# Substitutions at the interface of an antibody Fv with AlkB

The target was the Fe2OG dioxygenase domain of AlkB, an alpha-ketoglutarate-dependent DNA repair enzyme from *Escherichia coli*. The site spanned strands and adjoining loops bearing both hydrophobic and charged side chains.

Target sequence: QPDACLINRYAPGAKLSLHQDKDEPDLRAPIVSVSLGLPAIFQFGGLKRNDPLKRLLLEHGDVVVWGGESRLFYHGIQPLKAGFHPLTIDCRYNLTFRQAG

Starting Fv: VH: EVQLVQSGAEVKKPGASVKVSCKASGYTFTKYYMHWVRQAPGQGLEWIGGIKPRYGKPFYRRKFQGRVTMTADTSTSTVYMELSSLRSEDTAVYYCAREEILYYKVDYWGQGTLVTVSS VL: DVQVTQSPSSLSASVGDRVTITCRSSESLLNDFGIDYLSWYLHKPGKAPQLLIYEASIRASGVPDRFSGSGSGTDFTLTISSLQPEDFATYYCQQTGKSPYTFGQGTKVEIK

Backbone model:
Amino acid sequence: QPDACLINRYAPGAKLSLHQDKDEPDLRAPIVSVSLGLPAIFQFGGLKRNDPLKRLLLEHGDVVVWGGESRLFYHGIQPLKAGFHPLTIDCRYNLTFRQAG
Amino acid sequence: EVQLVQSGAEVKKPGASVKVSCKASGYTFTKYYMHWVRQAPGQGLEWIGGIKPRYGKPFYRRKFQGRVTMTADTSTSTVYMELSSLRSEDTAVYYCAREEILYYKVDYWGQGTLVTVSS
Amino acid sequence: DVQVTQSPSSLSASVGDRVTITCRSSESLLNDFGIDYLSWYLHKPGKAPQLLIYEASIRASGVPDRFSGSGSGTDFTLTISSLQPEDFATYYCQQTGKSPYTFGQGTKVEIK
Repeated sequence: QPDACLINRYAPGAKLSLHQDKDEPDLRAPIVSVSLGLPAIFQFGGLKRNDPLKRLLLEHGDVVVWGGESRLFYHGIQPLKAGFHPLTIDCRYNLTFRQAG
Repeated sequence: EVQLVQSGAEVKKPGASVKVSCKASGYTFTKYYMHWVRQAPGQGLEWIGGIKPRYGKPFYRRKFQGRVTMTADTSTSTVYMELSSLRSEDTAVYYCAREEILYYKVDYWGQGTLVTVSS
Repeated sequence: DVQVTQSPSSLSASVGDRVTITCRSSESLLNDFGIDYLSWYLHKPGKAPQLLIYEASIRASGVPDRFSGSGSGTDFTLTISSLQPEDFATYYCQQTGKSPYTFGQGTKVEIK
């Protein structure tokens, strides 16, 4: 059961460097991510930082779930390309739901 | 099969405007960027700008800012580029080209439209 | 603006020759995720440009094996391992990692 929601706003050029989400007490709990606004290129690999990366285009309304083995995969967001979306105008929001406590 | 079909050649006088069309088929029109690129006689390729159809605000190379307008009509899957205040140096073949966003890959091009600016 | 510069501007070659063309970028195209957004195109007069290589080294669909791309950062190479009659054309590199997108000035490959 998620008990926290992190909201991140991405302006053009904003990025999220490759990392793991490993600081939560129960790593069996999945992470749910909701994308709003401008499209972003989501990259994910494996359990090691230098594992090969795959790409997924996240557009407005897309939902991604990290569970099972993927819960600890390295991932990130490439720098956001400038653009326009009628609901967010010039940015992207990401809503991340997780069990923090 | 992806196709980009452009409008025919145009001859214009200096100071006029030209509007070139690019009709797309064979893919989901709103999922890709559309760019415009030109080649003047004896010159290389020059990027003008681009647009993501539906919700995208166009983005233009600074050199063309104020003279170029790009629009998209999702009902006909067509992108337009209008260039105003034409000069002789705007004589060129103008291409539309699709970009697959995920890979920053400009993969399919229109056949080109010759625009000639002469007195 | 990121400038990309090709060398040579032109070359003469025979069918079967190995041809190399270089492209140098004024700033690194390698991003934090290990990707160089550098493409190569073939262009013949009266025809649309044709994508050959993207991300510096990946062949586009339907492109013959004789075309390969290599390099990273600021220095990139297109290689045609055995030139065919249909390969006489002008080749362009393009960077798409930073706005505005920019092309090299082109390399004309002519029959000897």

No binder was made or assayed; all structures and binding effects were predicted. Numbering is sequential along each chain. Binder residues are marked VH or VL, and unmarked residues belong to AlkB. Each mutant derived from the best design so far, the incumbent.

## 1. VH position 33

The VH p.Tyr33Glu mutant was built from the starting design and was predicted to be the stronger binder. The CDR-H1 tyrosine had packed against Lys81, whereas glutamate formed a salt bridge with it, suggesting that this lysine was better served by an opposite charge. VH Tyr55 also gained a hydrogen bond to His85. The change was carried forward.

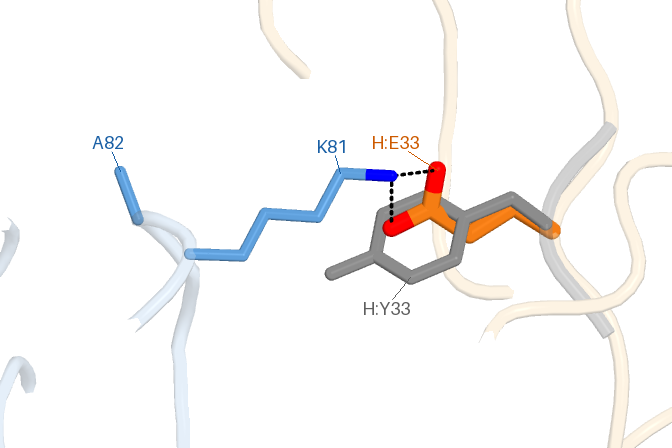
VH p.Tyr33Glu beside Lys81 and Ala82, with the old side chain gray, the new one orange and target residues blue. The close-ups each come from a single predicted structure, whose polar contacts are dashed; some don't hold up in repeat predictions, and the text doesn't count them.

## 2. VH positions 31 and 103, VL positions 32 and 35

The changes were VH p.Lys31Val/p.Tyr103Trp and VL p.Asp32Glu/p.Ile35His; the predicted hold on AlkB was neither tighter nor looser. VL Glu32 kept the Lys15 salt bridge and added hydrogen bonds to Ser17 and the Leu18 backbone. VL His35 hydrogen-bonded to Gln43, Arg55 and Gln78, which isoleucine had only grazed, while VH Trp103 lay against Arg55 as tyrosine had. However, VH Val31 lost the Glu59 salt bridge, and VH Leu102 its backbone hydrogen bond to Arg55. Gains and losses may have cancelled, and the incumbent stood.

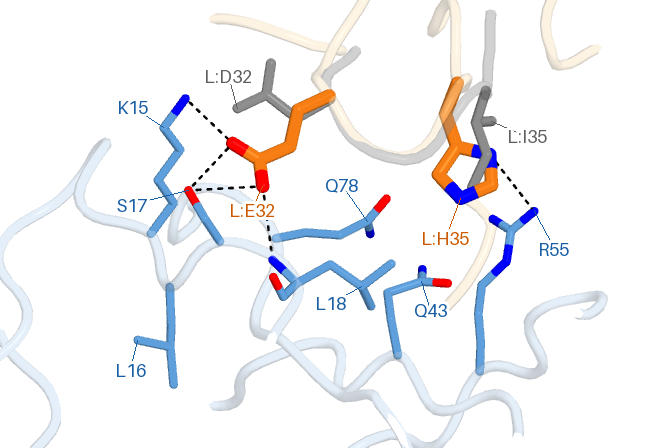
VL p.Asp32Glu/p.Ile35His with Lys15, Ser17, Leu18, Gln43, Arg55 and Gln78.

## 3. VH position 104

VH p.Tyr104Phe was flagged by the predictions as probably looser than the incumbent. Both rings rested against Ile41 and Lys81, so this CDR-H3 residue's own contacts did not explain the result. Elsewhere, VH Phe59 gained packing on Ala82 and Gly83, but hydrogen bonds from VH Tyr55 to His85 and VL Asn31 to Gln78 disappeared, suggesting an indirect cost. Tyrosine was retained.

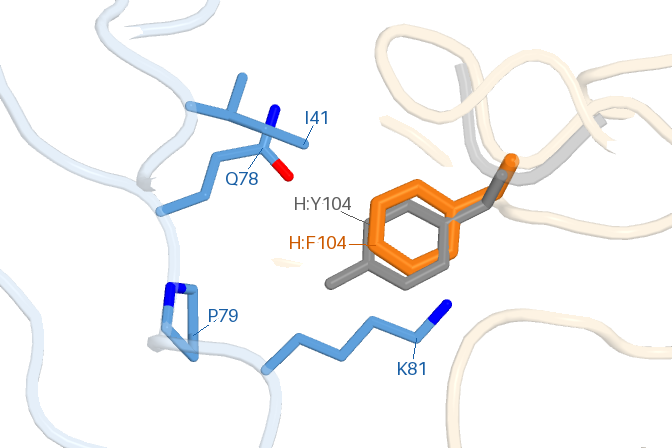
VH p.Tyr104Phe with Ile41, Gln78, Pro79 and Lys81.

## 4. VL position 37

Computed against the incumbent, VL p.Tyr37Pro was negative for binding. The CDR-L1 tyrosine had hydrogen-bonded to Arg55 and Gln78; proline, short and without a polar side chain, made no lasting contact. VH Tyr104 picked up Gln78 and VH Lys52 reached Pro39, but VH Tyr55 lost His85 and VH Ile101 lost Leu57. The rearrangement apparently failed to compensate, and the change was dropped.

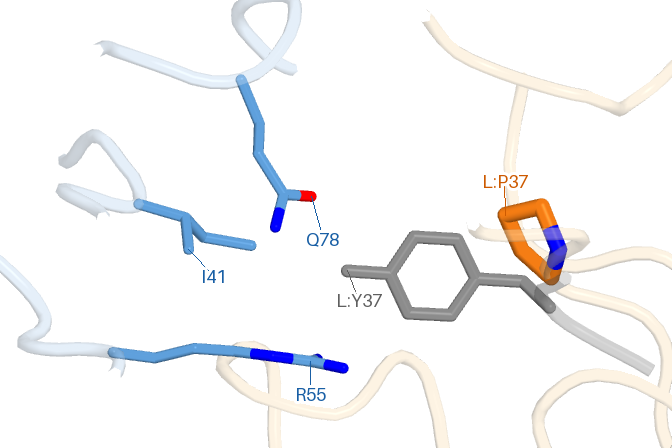
VL p.Tyr37Pro with Ile41, Arg55 and Gln78.

## 5. VH position 55, VL position 33

The mutant combining VH p.Tyr55Phe and VL p.Phe33Trp was predicted to be a weaker binder than the incumbent. VH Phe55 still lay along Phe84, His85 and Pro86 but lacked the hydroxyl to bond with His85. VL Trp33 extended its packing to Leu16, Ser17 and Leu53, while nearby VL Asn31 lost its Gln78 hydrogen bond. Either the missing hydroxyl or the larger ring could have been responsible; neither change was kept.

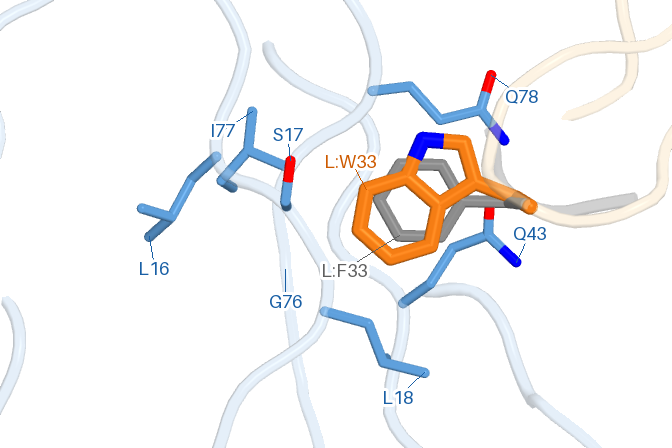
VL p.Phe33Trp with Leu16, Ser17, Leu18, Gln43 and Gly76 to Gln78.

## 6. VH position 100, VL position 33

The changes were VH p.Glu100Asp and VL p.Phe33Tyr; the predicted hold was tighter. VL Tyr33 preserved the ring's packing against Leu18, Gln43 and Gly76 to Gln78, reached Leu53, and hydrogen-bonded to the backbones of Leu16 and Ile77. Its hydroxyl plausibly satisfied polar main-chain groups within this pocket. Neither acid at VH 100 engaged AlkB steadily, although neighboring VH Ile101 gained contact with Pro39. This mutant did not separate the two changes, and both were carried forward.

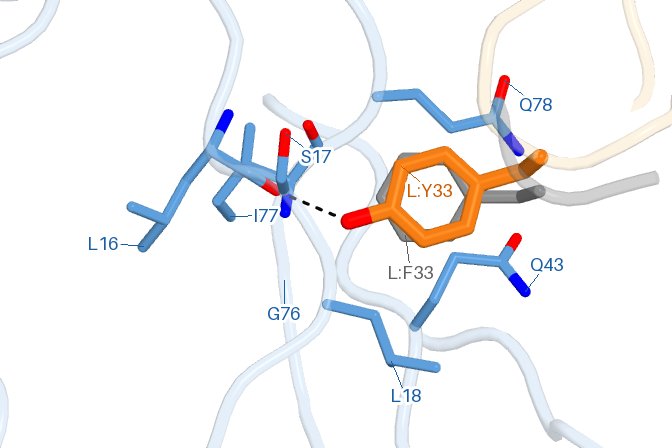
VL p.Phe33Tyr with Leu16, Leu18, Gln43 and Gly76 to Gln78.

## 7. VH position 52

VH p.Lys52Leu was flagged as probably indistinguishable from the incumbent in predicted binding. The CDR-H2 lysine's salt bridge to Glu59 disappeared, and leucine found no stable partner. That bridge apparently contributed little, as is common for ion pairs that compete with water. The incumbent remained.

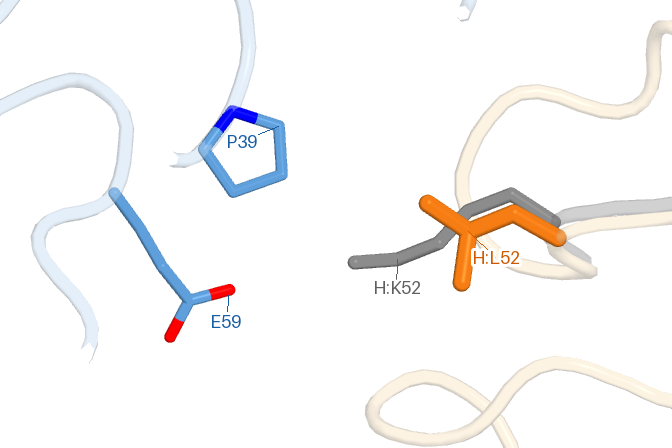
VH p.Lys52Leu with Pro39 and Glu59.

## 8. VL position 101

Computed against the incumbent, VL p.Tyr101Val was flat for binding. Valine gave up the CDR-L3 tyrosine's hydrogen bond to Lys81 without replacing it. The bond may have been dispensable because VH Glu33 and VH Glu99 already paired with that lysine. The change was not adopted.

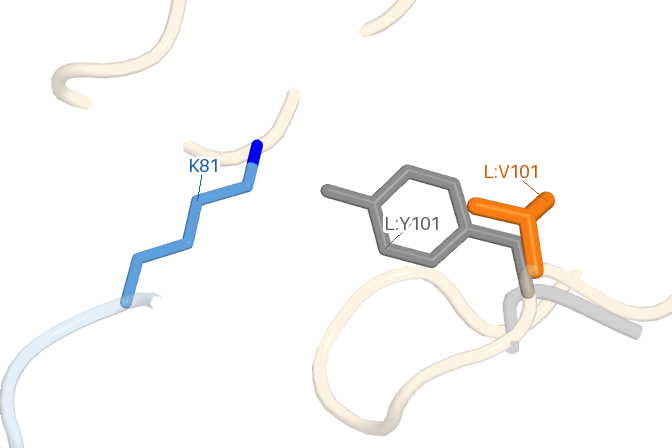
VL p.Tyr101Val with Lys81.

## 9. VH positions 31, 52 and 104, VL position 32

The mutant carrying VH p.Lys31Ser/p.Lys52Leu/p.Tyr104Phe and VL p.Asp32Ile was built from the incumbent and modelled as the weaker binder. Both replaced lysines had formed salt bridges to Glu59, and these were lost. VL Ile32 touched Lys15 without pairing with its charge, while VH Phe104 still contacted Ile41 and Lys81. The lost ion pairs may have mattered, but VH p.Tyr104Phe had already been unfavorable alone. The set was discarded.

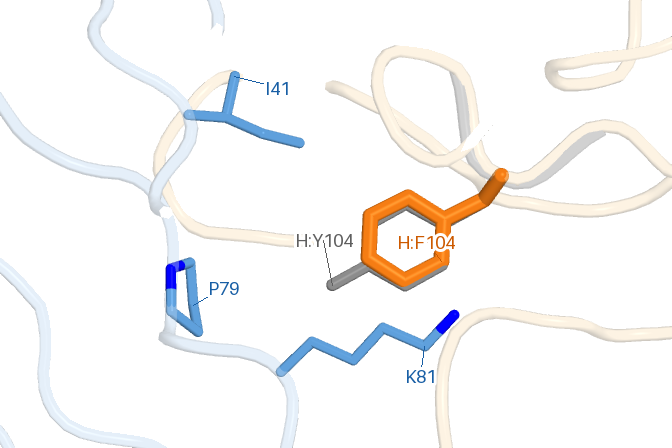
VH p.Tyr104Phe with Ile41, Pro79 and Lys81.

## 10. VL position 33

The change was VL p.Tyr33Phe; the expected hold was looser. This reversion removed the hydrogen bonds to the Leu16 and Ile77 backbones and the contact with Leu53. VH Lys52 also lost Glu59, and VH Ile101 lost Pro39. Because VH Asp100 remained, the comparison isolated the value of the tyrosine hydroxyl, which was retained.

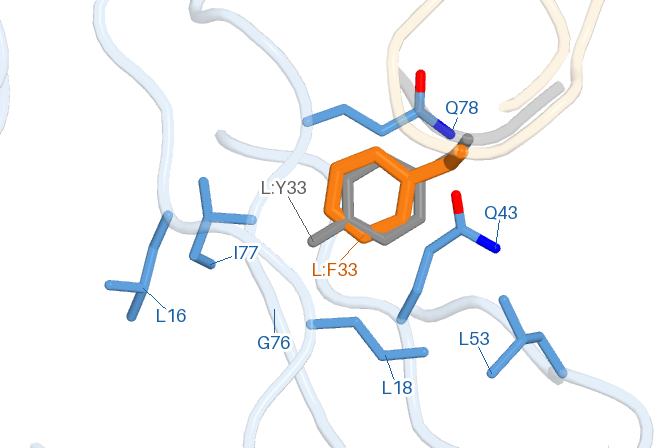
VL p.Tyr33Phe with Leu16, Leu18, Gln43, Leu53 and Ile77.

## 11. VL position 101

VL p.Tyr101Asp was flagged as probably level with the incumbent in computed affinity. Aspartate replaced the hydrogen bond to Lys81 with a salt bridge, but VH Glu33 lost its own bridge to that lysine amid other contact shifts. The added acid seemed to exchange one partner for another, and the incumbent stood.

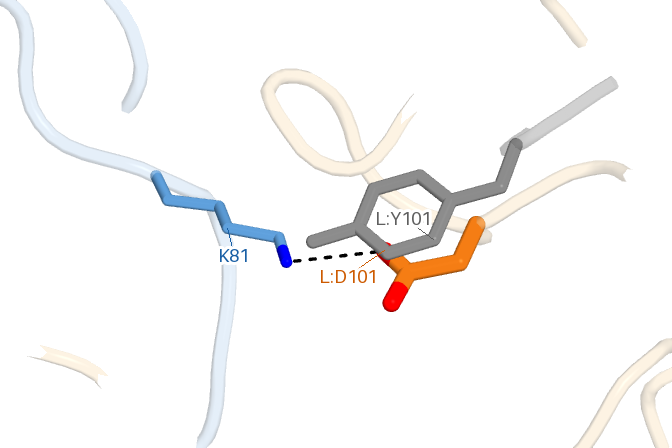
VL p.Tyr101Asp with Lys81.

## 12. VH positions 52 and 106, VL positions 36 and 99

Computed against the incumbent, VH p.Lys52Leu/p.Val106Ile with VL p.Asp36Asn/p.Ser99Asp was positive for binding. VH Leu52 traded the Glu59 salt bridge for packing against Gly83 and Phe84, a surface suited to a nonpolar side chain. The other positions had no persistent target contact before or after. Since the leucine alone had been neutral, they may have helped reposition the loops, but no single change could be credited. All four were carried forward.

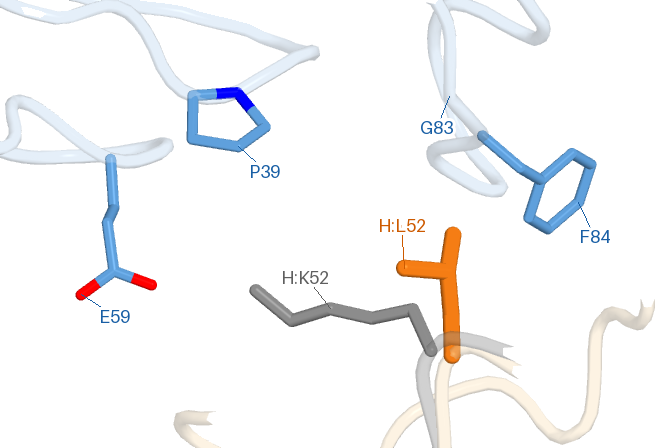
VH p.Lys52Leu with Pro39, Glu59, Gly83 and Phe84.

## 13. VH position 104, VL positions 33, 37 and 101

The mutant carrying VH p.Tyr104Glu and VL p.Tyr33Phe/p.Tyr37Ser/p.Tyr101Val was predicted to be a far weaker binder than the incumbent. VH Glu104 still touched Ile41 and Lys81, but the VL changes removed the tyrosines' hydrogen bonds to the pocket backbone, Arg55, Gln78 and Lys81. VH Glu33 also lost its salt bridge and VH Leu52 its packing. New hydrogen bonds elsewhere apparently could not offset these losses, and the set was rejected.

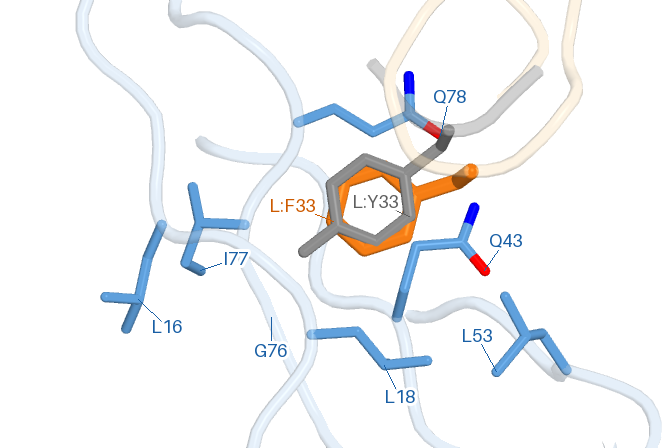
VL p.Tyr33Phe with Leu16, Leu18, Gln43, Leu53 and Gly76 to Gln78.

## 14. VH position 31, VL position 33

The changes were VH p.Lys31Asn and VL p.Tyr33Asp; the predicted hold was far looser. The complex could not be modelled reliably, leaving the new contacts unknown. VH Lys31 had paired with Glu59, a bridge lost without net penalty in mutant 2. Replacing the pocket-filling ring with a small charged group therefore seemed the likelier cause. Neither change was kept.

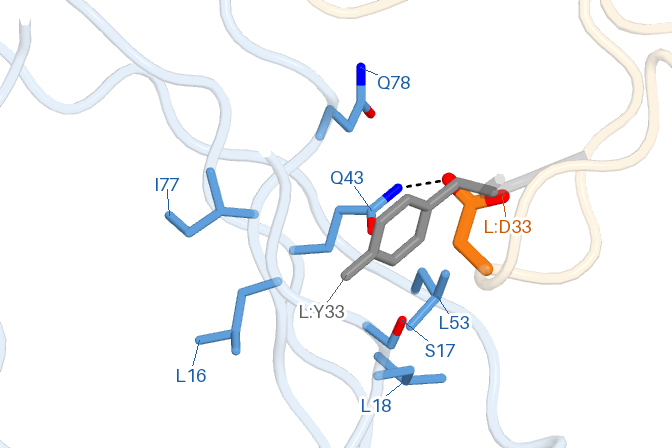
VL p.Tyr33Asp with Leu16, Leu18, Gln43, Leu53 and Ile77.

## 15. VL positions 33 and 35

VL p.Tyr33Thr/p.Ile35Arg was flagged by the predictions as probably much looser than the incumbent. Again, no trustworthy binding geometry emerged. Threonine was presumably too short to fill the tyrosine's pocket, and arginine might have been repelled by Arg55, which isoleucine had only brushed. These effects could not be separated, and the incumbent remained.

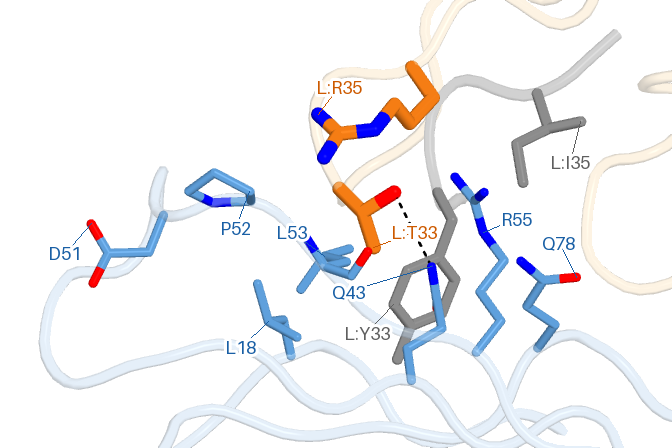
VL p.Tyr33Thr/p.Ile35Arg with Leu18, Gln43, Leu53, Arg55 and Gln78.

## Final design and target preferences

Mutant 12 was the overall best, combining VH p.Tyr33Glu/p.Lys52Leu/p.Glu100Asp/p.Val106Ile with VL p.Phe33Tyr/p.Asp36Asn/p.Ser99Asp. It was predicted to bind far better than the starting Fv, with moderate confidence in the modelled interface.

Final Fv: VH: EVQLVQSGAEVKKPGASVKVSCKASGYTFTKYEMHWVRQAPGQGLEWIGGILPRYGKPFYRRKFQGRVTMTADTSTSTVYMELSSLRSEDTAVYYCAREDILYYKIDYWGQGTLVTVSS VL: DVQVTQSPSSLSASVGDRVTITCRSSESLLNDYGINYLSWYLHKPGKAPQLLIYEASIRASGVPDRFSGSGSGTDFTLTISSLQPEDFATYYCQQTGKDPYTFGQGTKVEIK

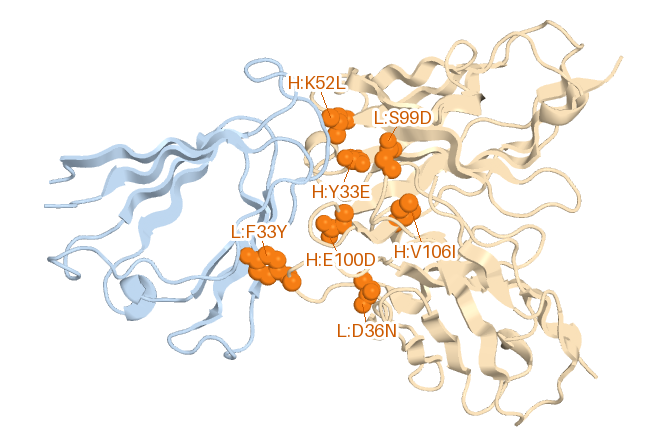
The final complex, with AlkB pale blue, the Fv pale orange and side chains differing from the start as orange spheres.

The predictions most clearly favored tyrosine at VL 33, with its ring packed among Leu18, Gln43, Leu53 and Gly76 to Gln78 and its hydroxyl bonded to the target backbone. They also favored an acid at VH 33, joining VH Glu99 at Lys81, and tyrosines at VL 37, facing Arg55 and Gln78, and VH 104, facing Ile41 and Lys81. Leucine at VH 52 was favored only alongside other changes. Hydrophobic VH Ile101 and VH Leu102 covered the strands around Leu57, VH Tyr55 lay along Phe84 to Pro86, and VL Glu55 and VL Asp32 paired with Arg55 and Lys15, although none was varied alone.

VL 101 tolerated valine or aspartate, and extra contacts did not by themselves improve predicted binding. The predictions argued against small residues at VL 33, proline at VL 37, and removing the hydroxyl from VL Tyr33 or VH Tyr104.